# Reading a minibinder interface on a 4Fe-4S ferredoxin-type protein

The target is a 4Fe-4S ferredoxin-type domain-containing protein from Betaproteobacteria: MMNPYQTLTSSILNQAGLNCHAVFRLADLPEAMRNSLHDANPDYLHYRQLILIGHGGKDFWAALTAQNSTQTEQQTQQLTRQDDQHPVDDFTVSKVNAFMQTEHPQTEYTLLYPGAYLLNLQELGQLAGWHHASPFMVGINASFGSWFAYRAVILANTDLPVTALHQSAPPCQRCEEKICIRICPAAALTVDSYDLQKCLHYRQQENSLCEVNCIARWSCPEAPEHRYTKEQMQYHYGCSIRMIKHIA

The starting design is a minibinder of 67 residues: RIIKRKKGSLETVLKQFPNAKVFKIDDDTYILTFLQEGKDNIPALYIVILFTDEKGEERYVVYEIPL

The two are predicted to dock like this:
Amino acid sequence: MMNPYQTLTSSILNQAGLNCHAVFRLADLPEAMRNSLHDANPDYLHYRQLILIGHGGKDFWAALTAQNSTQTEQQTQQLTRQDDQHPVDDFTVSKVNAFMQTEHPQTEYTLLYPGAYLLNLQELGQLAGWHHASPFMVGINASFGSWFAYRAVILANTDLPVTALHQSAPPCQRCEEKICIRICPAAALTVDSYDLQKCLHYRQQENSLCEVNCIARWSCPEAPEHRYTKEQMQYHYGCSIRMIKHIA
Amino acid sequence: RIIKRKKGSLETVLKQFPNAKVFKIDDDTYILTFLQEGKDNIPALYIVILFTDEKGEERYVVYEIPL
């Protein structure tokens, strides 16, 4: 099945694996979100459109790692040395800037995400039809399972077609087995809750299966063709383990 | 992770994150906490500290703790 979220034809974004897009008219955003934008910067509400950009499946990681292999050892060493290095964000920003400068030259825009602005990406995902709740607290949909992410949000004076929302049923509503709940080694999940303390306690244990992974998420049968590689999972879940030890 | 100080009010932040737990520290200071998917595409605990600065402006600091 084709990707229902690939609503922009940009080769720059799509070849980078930034293959999920939603375009909103700012005036149509929820009032709370518009108020938050205004509080942060009154000039934000003068833009015409908000563009949500994400990736689904494995193409983004493949594109990121292919670029890194041509500059491999210097960038890899820099990543492992400092927590303030953000290769995913840097790659994304580079591609978003190229997209805007090449396909929308002289168009005023600003990047909200990646950035310092507190933005409810989950709400945007709900508005775009990308997000449904899962027991393991990562968004899920029928097209990509949990194997997608939000990567950029742009305010722009573009006149792109406003995205017709893709309707899909919540995958977990039709899921009978809920293997994620059963297989979670920490027994941290129910249909309605995520027990943070049980999860963190288990992740910190010696020989934990979840030190740099989430067994529950990995075991989800939704869209298995899009499941991240073990390397990508280790990158994401490895980002948190050092911080978790600091809190505990 | 310390996410930079930004202009914002309790009402505006809470409307965006209605499931946040709210802890009132005093008339000028609130702490909000909530769980959702974070920037690293894994769950995160968000801690938002709202306060009024010395000039009377409402501001917040956000901590995102990936899990």

The site on the target spans helical patches around Ser36, Leu200 and Ser240, loops carrying Leu118 and Met137, and a strand from Phe148 to Arg151. Every structure and binding outcome here comes from computation, not from experiment. Each step mutates the best binder so far, the incumbent, and mutations carry forward only when the variant replaces it.

## The binder's tail and third strand

Binder Lys7 rests against target Asp39, while the terminal Leu67 lies on target Leu196 and Leu200, its backbone hydrogen-bonded to Arg203. Do Lys7Ile and Leu67Asp together weaken or strengthen the predicted grip? They weaken it greatly, and the binder can no longer be placed reliably. A carboxylate facing two leucines is a plausible cause, though either mutation could contribute.

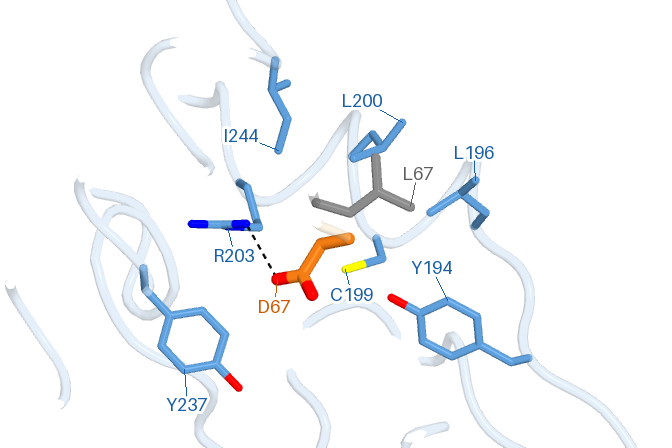
Leu67Asp near target Leu196, Leu200 and Arg203, with the old side chain gray, the new one orange and target residues blue. In every panel, a dashed line is a polar contact in that particular model; some don't hold up in repeat predictions, and the text doesn't count them.

Binder Gly8 grazes target Asp39, and Glu37 meets target Val138 and hydrogen-bonds to the Gly139 backbone. Where does Gly8Pro with Glu37Gly rank in predicted binding? Below the incumbent. Pro8 has no lasting contact, and Gly37 only brushes target Gln122 and Met137. Binder Lys39 and Asp40 gain bonds to target Tyr150 and Arg151, but the missing side chain or altered backbone flexibility may outweigh them.

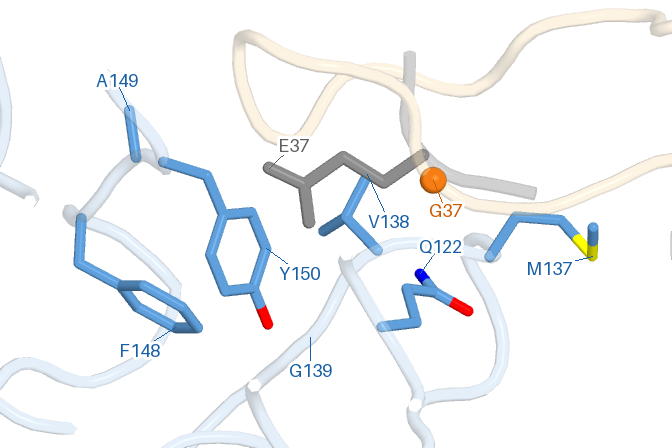
Glu37Gly beside target Gln122, Met137, Val138 and Gly139.

Binder Leu35 just reaches target Met137, Tyr194 and Leu196. Is Leu35Trp expected to engage the target more strongly? No, less strongly. Tryptophan does settle against Tyr194 and Leu196, so its rigid bulk may cost more to accommodate than those contacts repay.

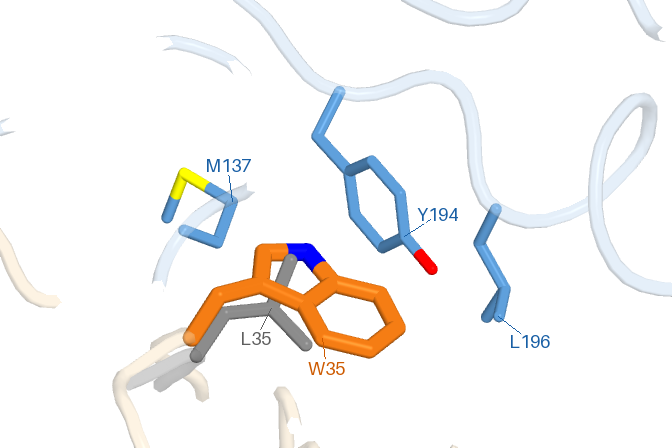
Leu35Trp beside target Met137, Tyr194 and Leu196.

What, is the predicted effect of Leu35Met at that same loosely touching position? Neutral. Methionine lies against all three target residues. Its flexibility probably makes it easier to fit than tryptophan, yet closer contact here brings no evident reward.

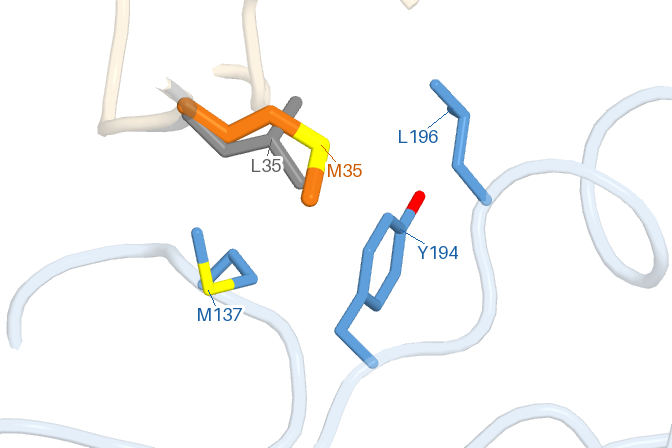
Leu35Met beside target Met137, Tyr194 and Leu196.

Return to binder Leu67, seated on target Leu196 and Leu200. Does Leu67Asn alone tighten or loosen the modelled grip? It loosens it severely, leaving no dependable binding arrangement. This mutation isolates position 67 and suggests that a small polar side chain cannot stand in for leucine on this hydrophobic patch.

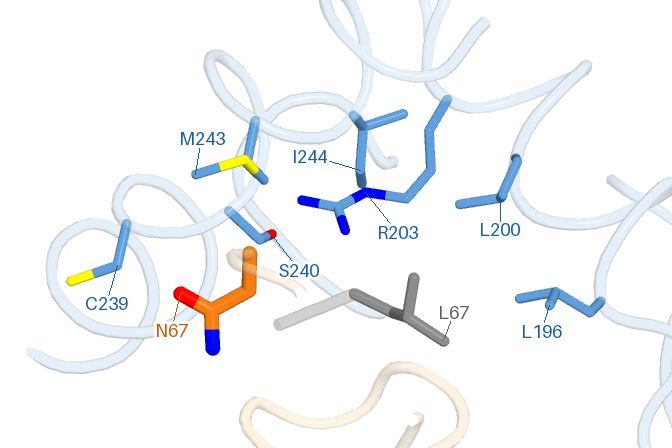
Leu67Asn, laid onto the earlier design's pose, near target Leu196, Leu200 and Arg203.

## The binder's helix and the stretch from Gln36 to Lys39

Binder Ile3 touches target Ala116. Binder Gln16 lies against target Ala32, Met33 and Ser36, hydrogen-bonding to Ser36 and, through its backbone, to Asn120. How does Ile3Arg with Gln16Leu rank in computed binding? Above the incumbent, which it replaces. Arg3 makes no steady contact in this model, while Leu16 keeps Met33 and the backbone bond. Leucine may suit the methionine better, but the two mutations cannot be credited separately.

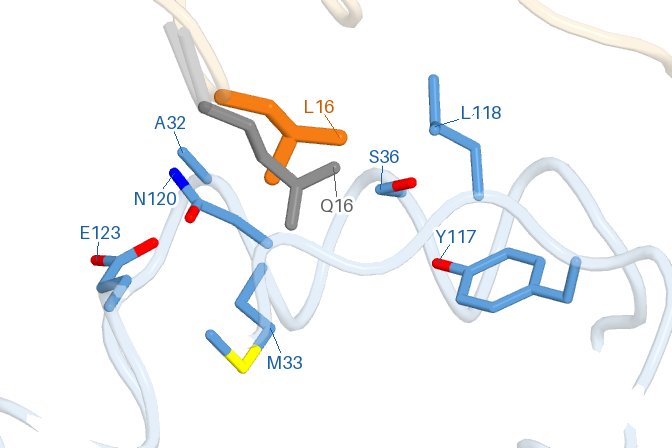
Gln16Leu among target Ala32, Met33, Ser36 and Asn120.

Binder Lys39 leans on target Tyr113, and its backbone hydrogen-bonds to Arg151. Will Lys39Ala engage the target more strongly in the prediction? No, about as strongly. Alanine keeps both contacts, which suggests that neither needs the long charged side chain.

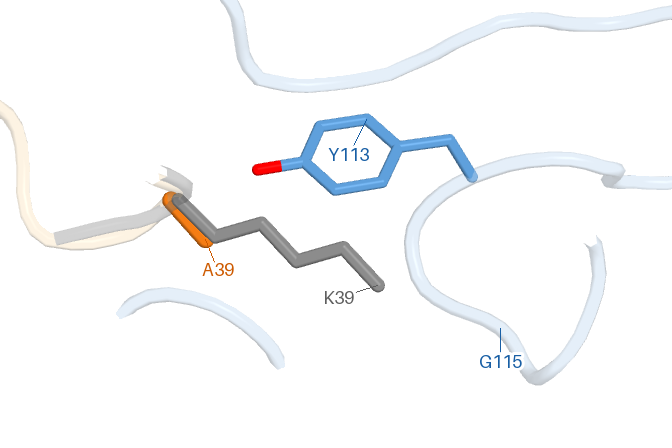
Lys39Ala near target Tyr113 and Gly115.

Binder Glu37 still touches target Val138 and bonds to the Gly139 backbone. What is the effect of Glu37Asn on predicted binding? Positive, and this variant becomes the incumbent. Asn37 hydrogen-bonds to the backbone of target Met137, lies against Gln122 and bonds to it through its own backbone. Binder Lys39 gains a backbone bond with target Tyr150, and binder Asp40 a salt bridge with target Arg151. Both also appear in the Gly37 variant, so the short neutral amide's own fit probably matters.

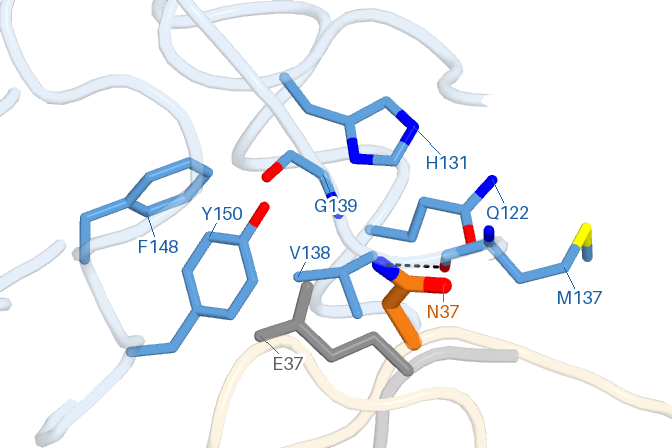
Glu37Asn among target Gln122, Met137, Val138 and Gly139.

Next door, binder Gln36 rests on target Gln122. Does Gln36Glu weaken or strengthen the expected grip? It weakens it greatly. Glu36 scarcely reaches Gln122, and contacts elsewhere with target Asp39, Asn120 and Arg151 drop away. The shape hardly changes, so the likely burden is a negative charge with no partner.

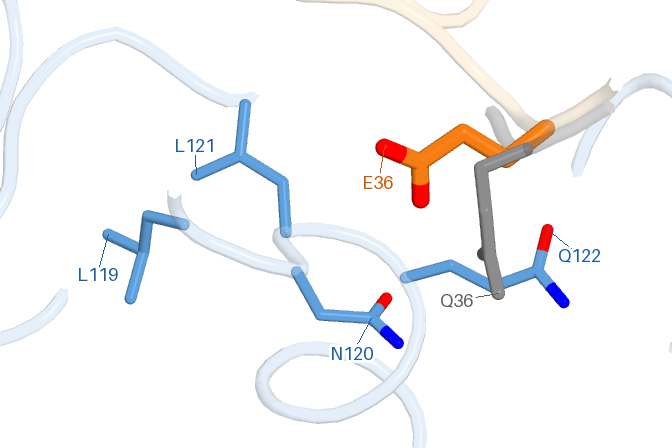
Gln36Glu beside target Asn120, Leu121 and Gln122.

## The chain ends and the helix near target Asp39

Binder Arg1 skims target Met243, while Leu67 now contacts target Ile244 as well as Leu196, Leu200 and Arg203. Where does Arg1Ala with Leu67Phe stand in predicted binding? Far below the incumbent, with no trustworthy placement on the target. The ring may be too large for the leucine's niche, although losing Arg1 could also matter.

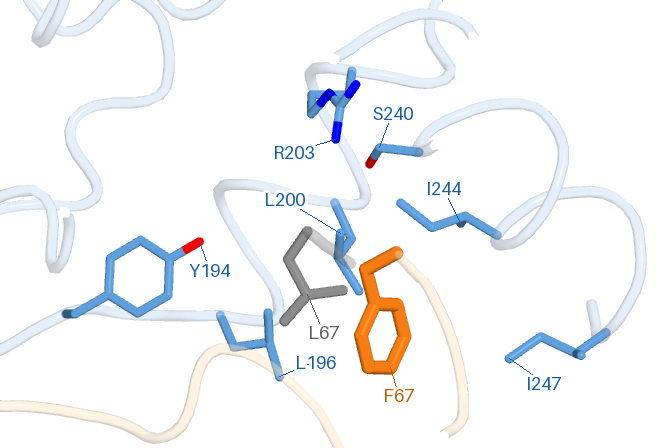
Leu67Phe, laid onto the earlier design's pose, near target Leu196, Leu200 and Ile244.

Binder Glu11 sits in the helix with no lasting target contact. Should we expect Glu11Tyr to bind more strongly? No, about as strongly. Tyrosine finds no partner either, presumably because this position lies outside the interface.

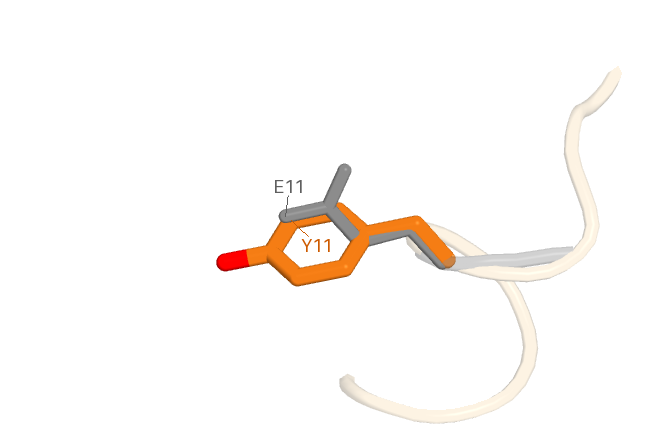
Glu11Tyr, with no target residue close enough to draw.

Its neighbour Thr12 touches target Asn35, Ser36 and Asp39, and hydrogen-bonds to Asp39. What does Thr12Ser do to computed binding? The effect is neutral. Serine gives up the packing but keeps the hydrogen bond, so threonine's methyl group seems dispensable.

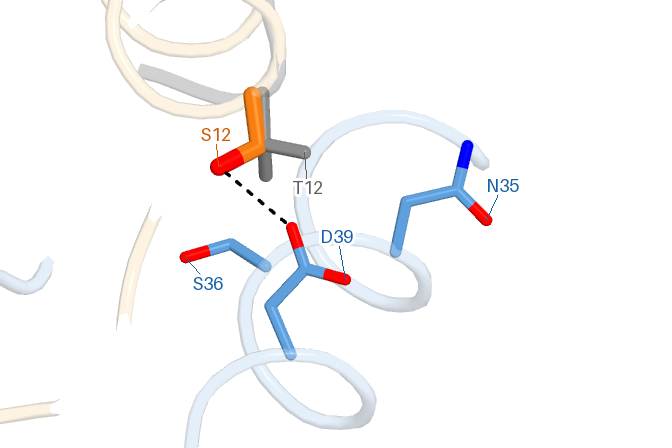
Thr12Ser beside target Asn35, Ser36 and Asp39.

## The binder's fourth strand and its loops

Binder Val48 makes only glancing contact with target Leu118. Does Val48Trp strengthen or weaken the modelled hold? It weakens it sharply. Tryptophan reaches Leu118, but binder Tyr60 loses both its packing and its hydrogen bond there. The large ring probably crowds out an established partner.

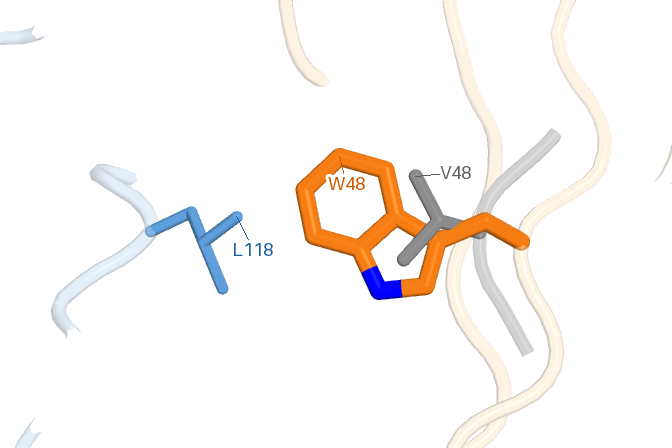
Val48Trp beside target Leu118.

In this incumbent, binder Lys39 forms a salt bridge with target Asp89, touches Tyr113 and makes backbone bonds to Tyr150 and Arg151. How does Lys39Leu rank in predicted binding? Below the incumbent. Leucine keeps everything except the salt bridge, and binder Arg1 pairs with target Asp89 instead. Alanine is tolerated in the earlier design, which lacks the bridge, so either the charge now matters or leucine's branched shape fits poorly.

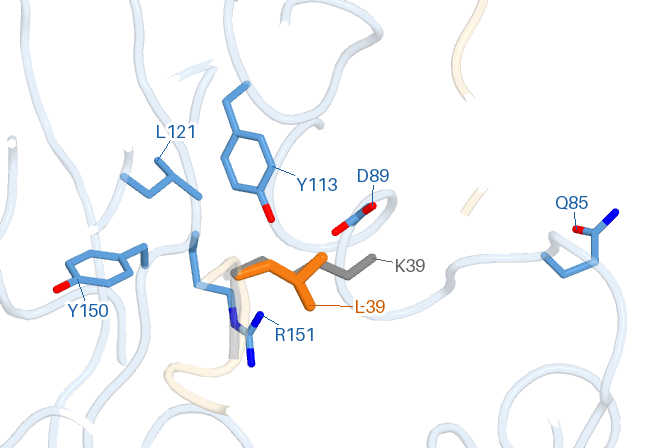
Lys39Leu among target Asp89, Tyr113, Tyr150 and Arg151.

Binder Tyr46 lies against target Leu118. Will Tyr46Ile engage the target more strongly in the model? No, less strongly. Isoleucine only grazes Leu118, probably because it lacks the ring's reach, and a new hydrogen bond from binder Gln36 to target Gln122 apparently does not compensate.

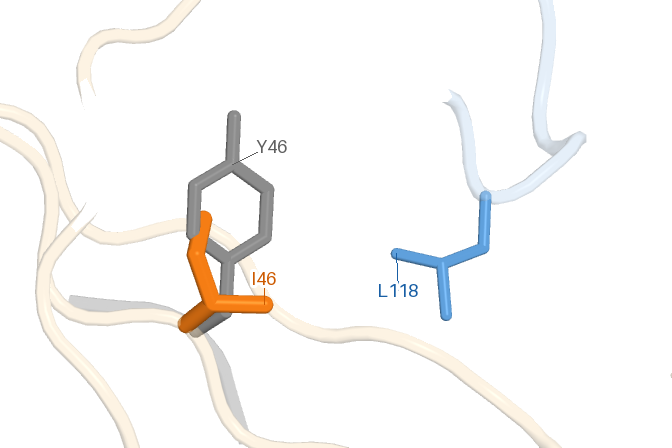
Tyr46Ile beside target Leu118.

Binder Ile42 rests on target Tyr237, while binder Lys55 has no steady partner. What is the predicted effect of Ile42Glu with Lys55Asp? Neutral. Glu42 keeps Tyr237 and adds a salt bridge to target Arg217, and Asp55 stays out of contact. The bridge from binder Lys39 to target Asp89 disappears, so gain and loss may cancel.

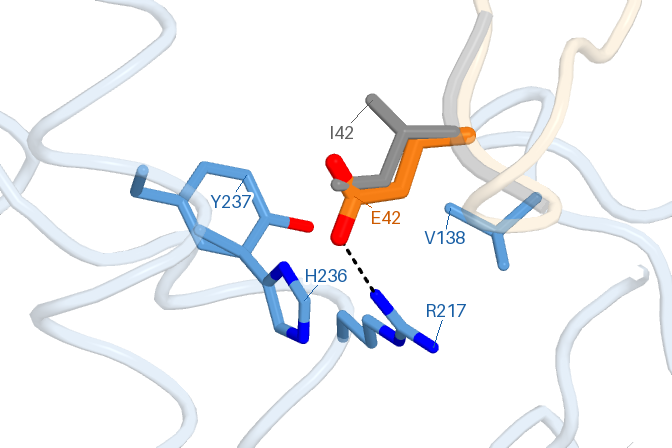
Ile42Glu near target Arg217, His236 and Tyr237.

Binder Ser9, in the loop before the helix, hydrogen-bonds to target Asp39, and binder Leu10 has no stable target contact. Do Ser9Ala and Leu10Pro tighten or loosen the computed grip? They loosen it. Neither new residue holds the target, and packing on target Ala116 and Ser36 is lost nearby. The missing hydroxyl, a proline reshaping the start of the helix, or both could be responsible.

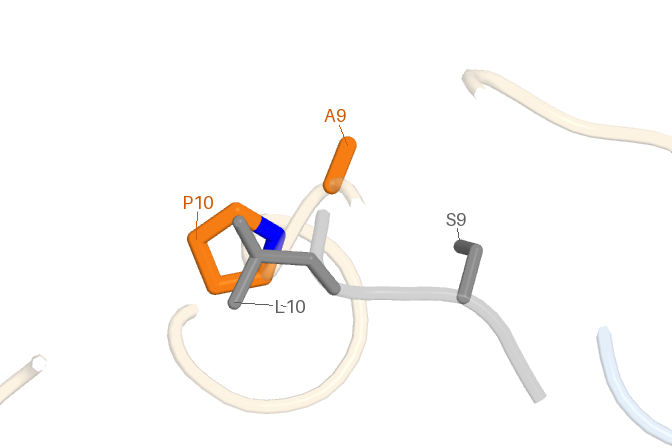
Ser9Ala and Leu10Pro, with the old binder laid onto the new pose and no target residue close enough to draw.

Binder Asn41 nestles against target Gly139 and Phe148, hydrogen-bonding to their backbones and to that of Ser146. Where does Asn41Tyr rank in predicted binding? Far below the incumbent, and no convincing complex emerges. Tyrosine probably can neither fit this space nor reproduce the compact amide's bonds.

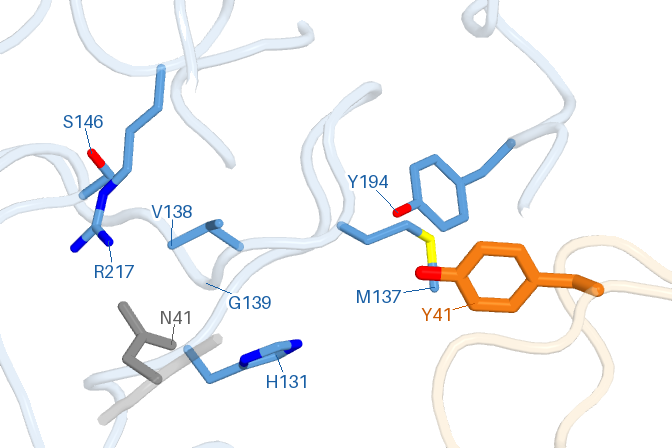
Asn41Tyr, laid onto the earlier design's pose, near target Met137, Gly139, Ser146 and Arg217.

## The whole interface

The best design carries Ile3Arg, Gln16Leu and Glu37Asn, and its predicted binding is far better than that of the start: RIRKRKKGSLETVLKLFPNAKVFKIDDDTYILTFLQNGKDNIPALYIVILFTDEKGEERYVVYEIPL

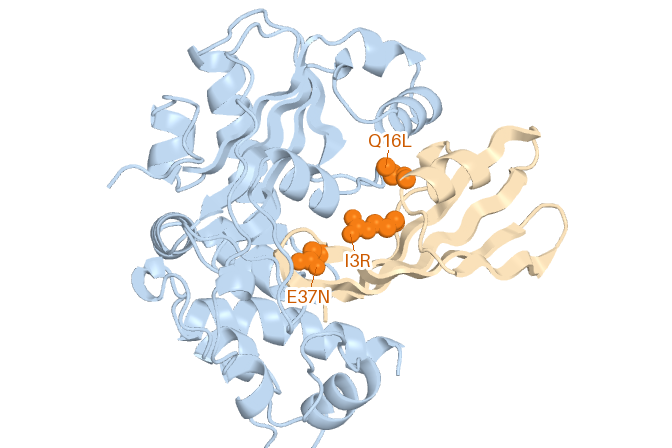
The final complex, with the target pale blue, the binder pale orange and the side chains that differ from the start as orange spheres.

So what does this target want from a binder? Along its backbone from Met137 to Phe148, the predictions favor compact amides, with asparagine at binder positions 37 and 41. They also favor neutral glutamine at 36, against target Gln122. Binder Lys39 and Asp40 add salt bridges to target Asp89 and Arg151, though neither bridge is shown to be essential.

On the hydrophobic patches, the predictions favor leucine at binder position 67, against target Leu196, Leu200 and Ile244, and tyrosine at 46, with room left for binder Tyr60 to share target Leu118. Binder Leu16, on target Met33, is favored jointly with Arg3, which bonds to the backbone of target Gly115 in the final model. Hydroxyls at binder positions 9 and 12 appear to suit target Asp39.

The changes to avoid, by these predictions, are tryptophan at binder position 35 or 48, a negative charge at 36, leucine at 39, tyrosine at 41, isoleucine at 46 and a small polar residue at 67. Positions 11, 42 and 55 tolerate the replacements tried. Overall, the predictions favor side chains that fit the available space and preserve their neighbours' contacts over larger ones that merely touch more of the target.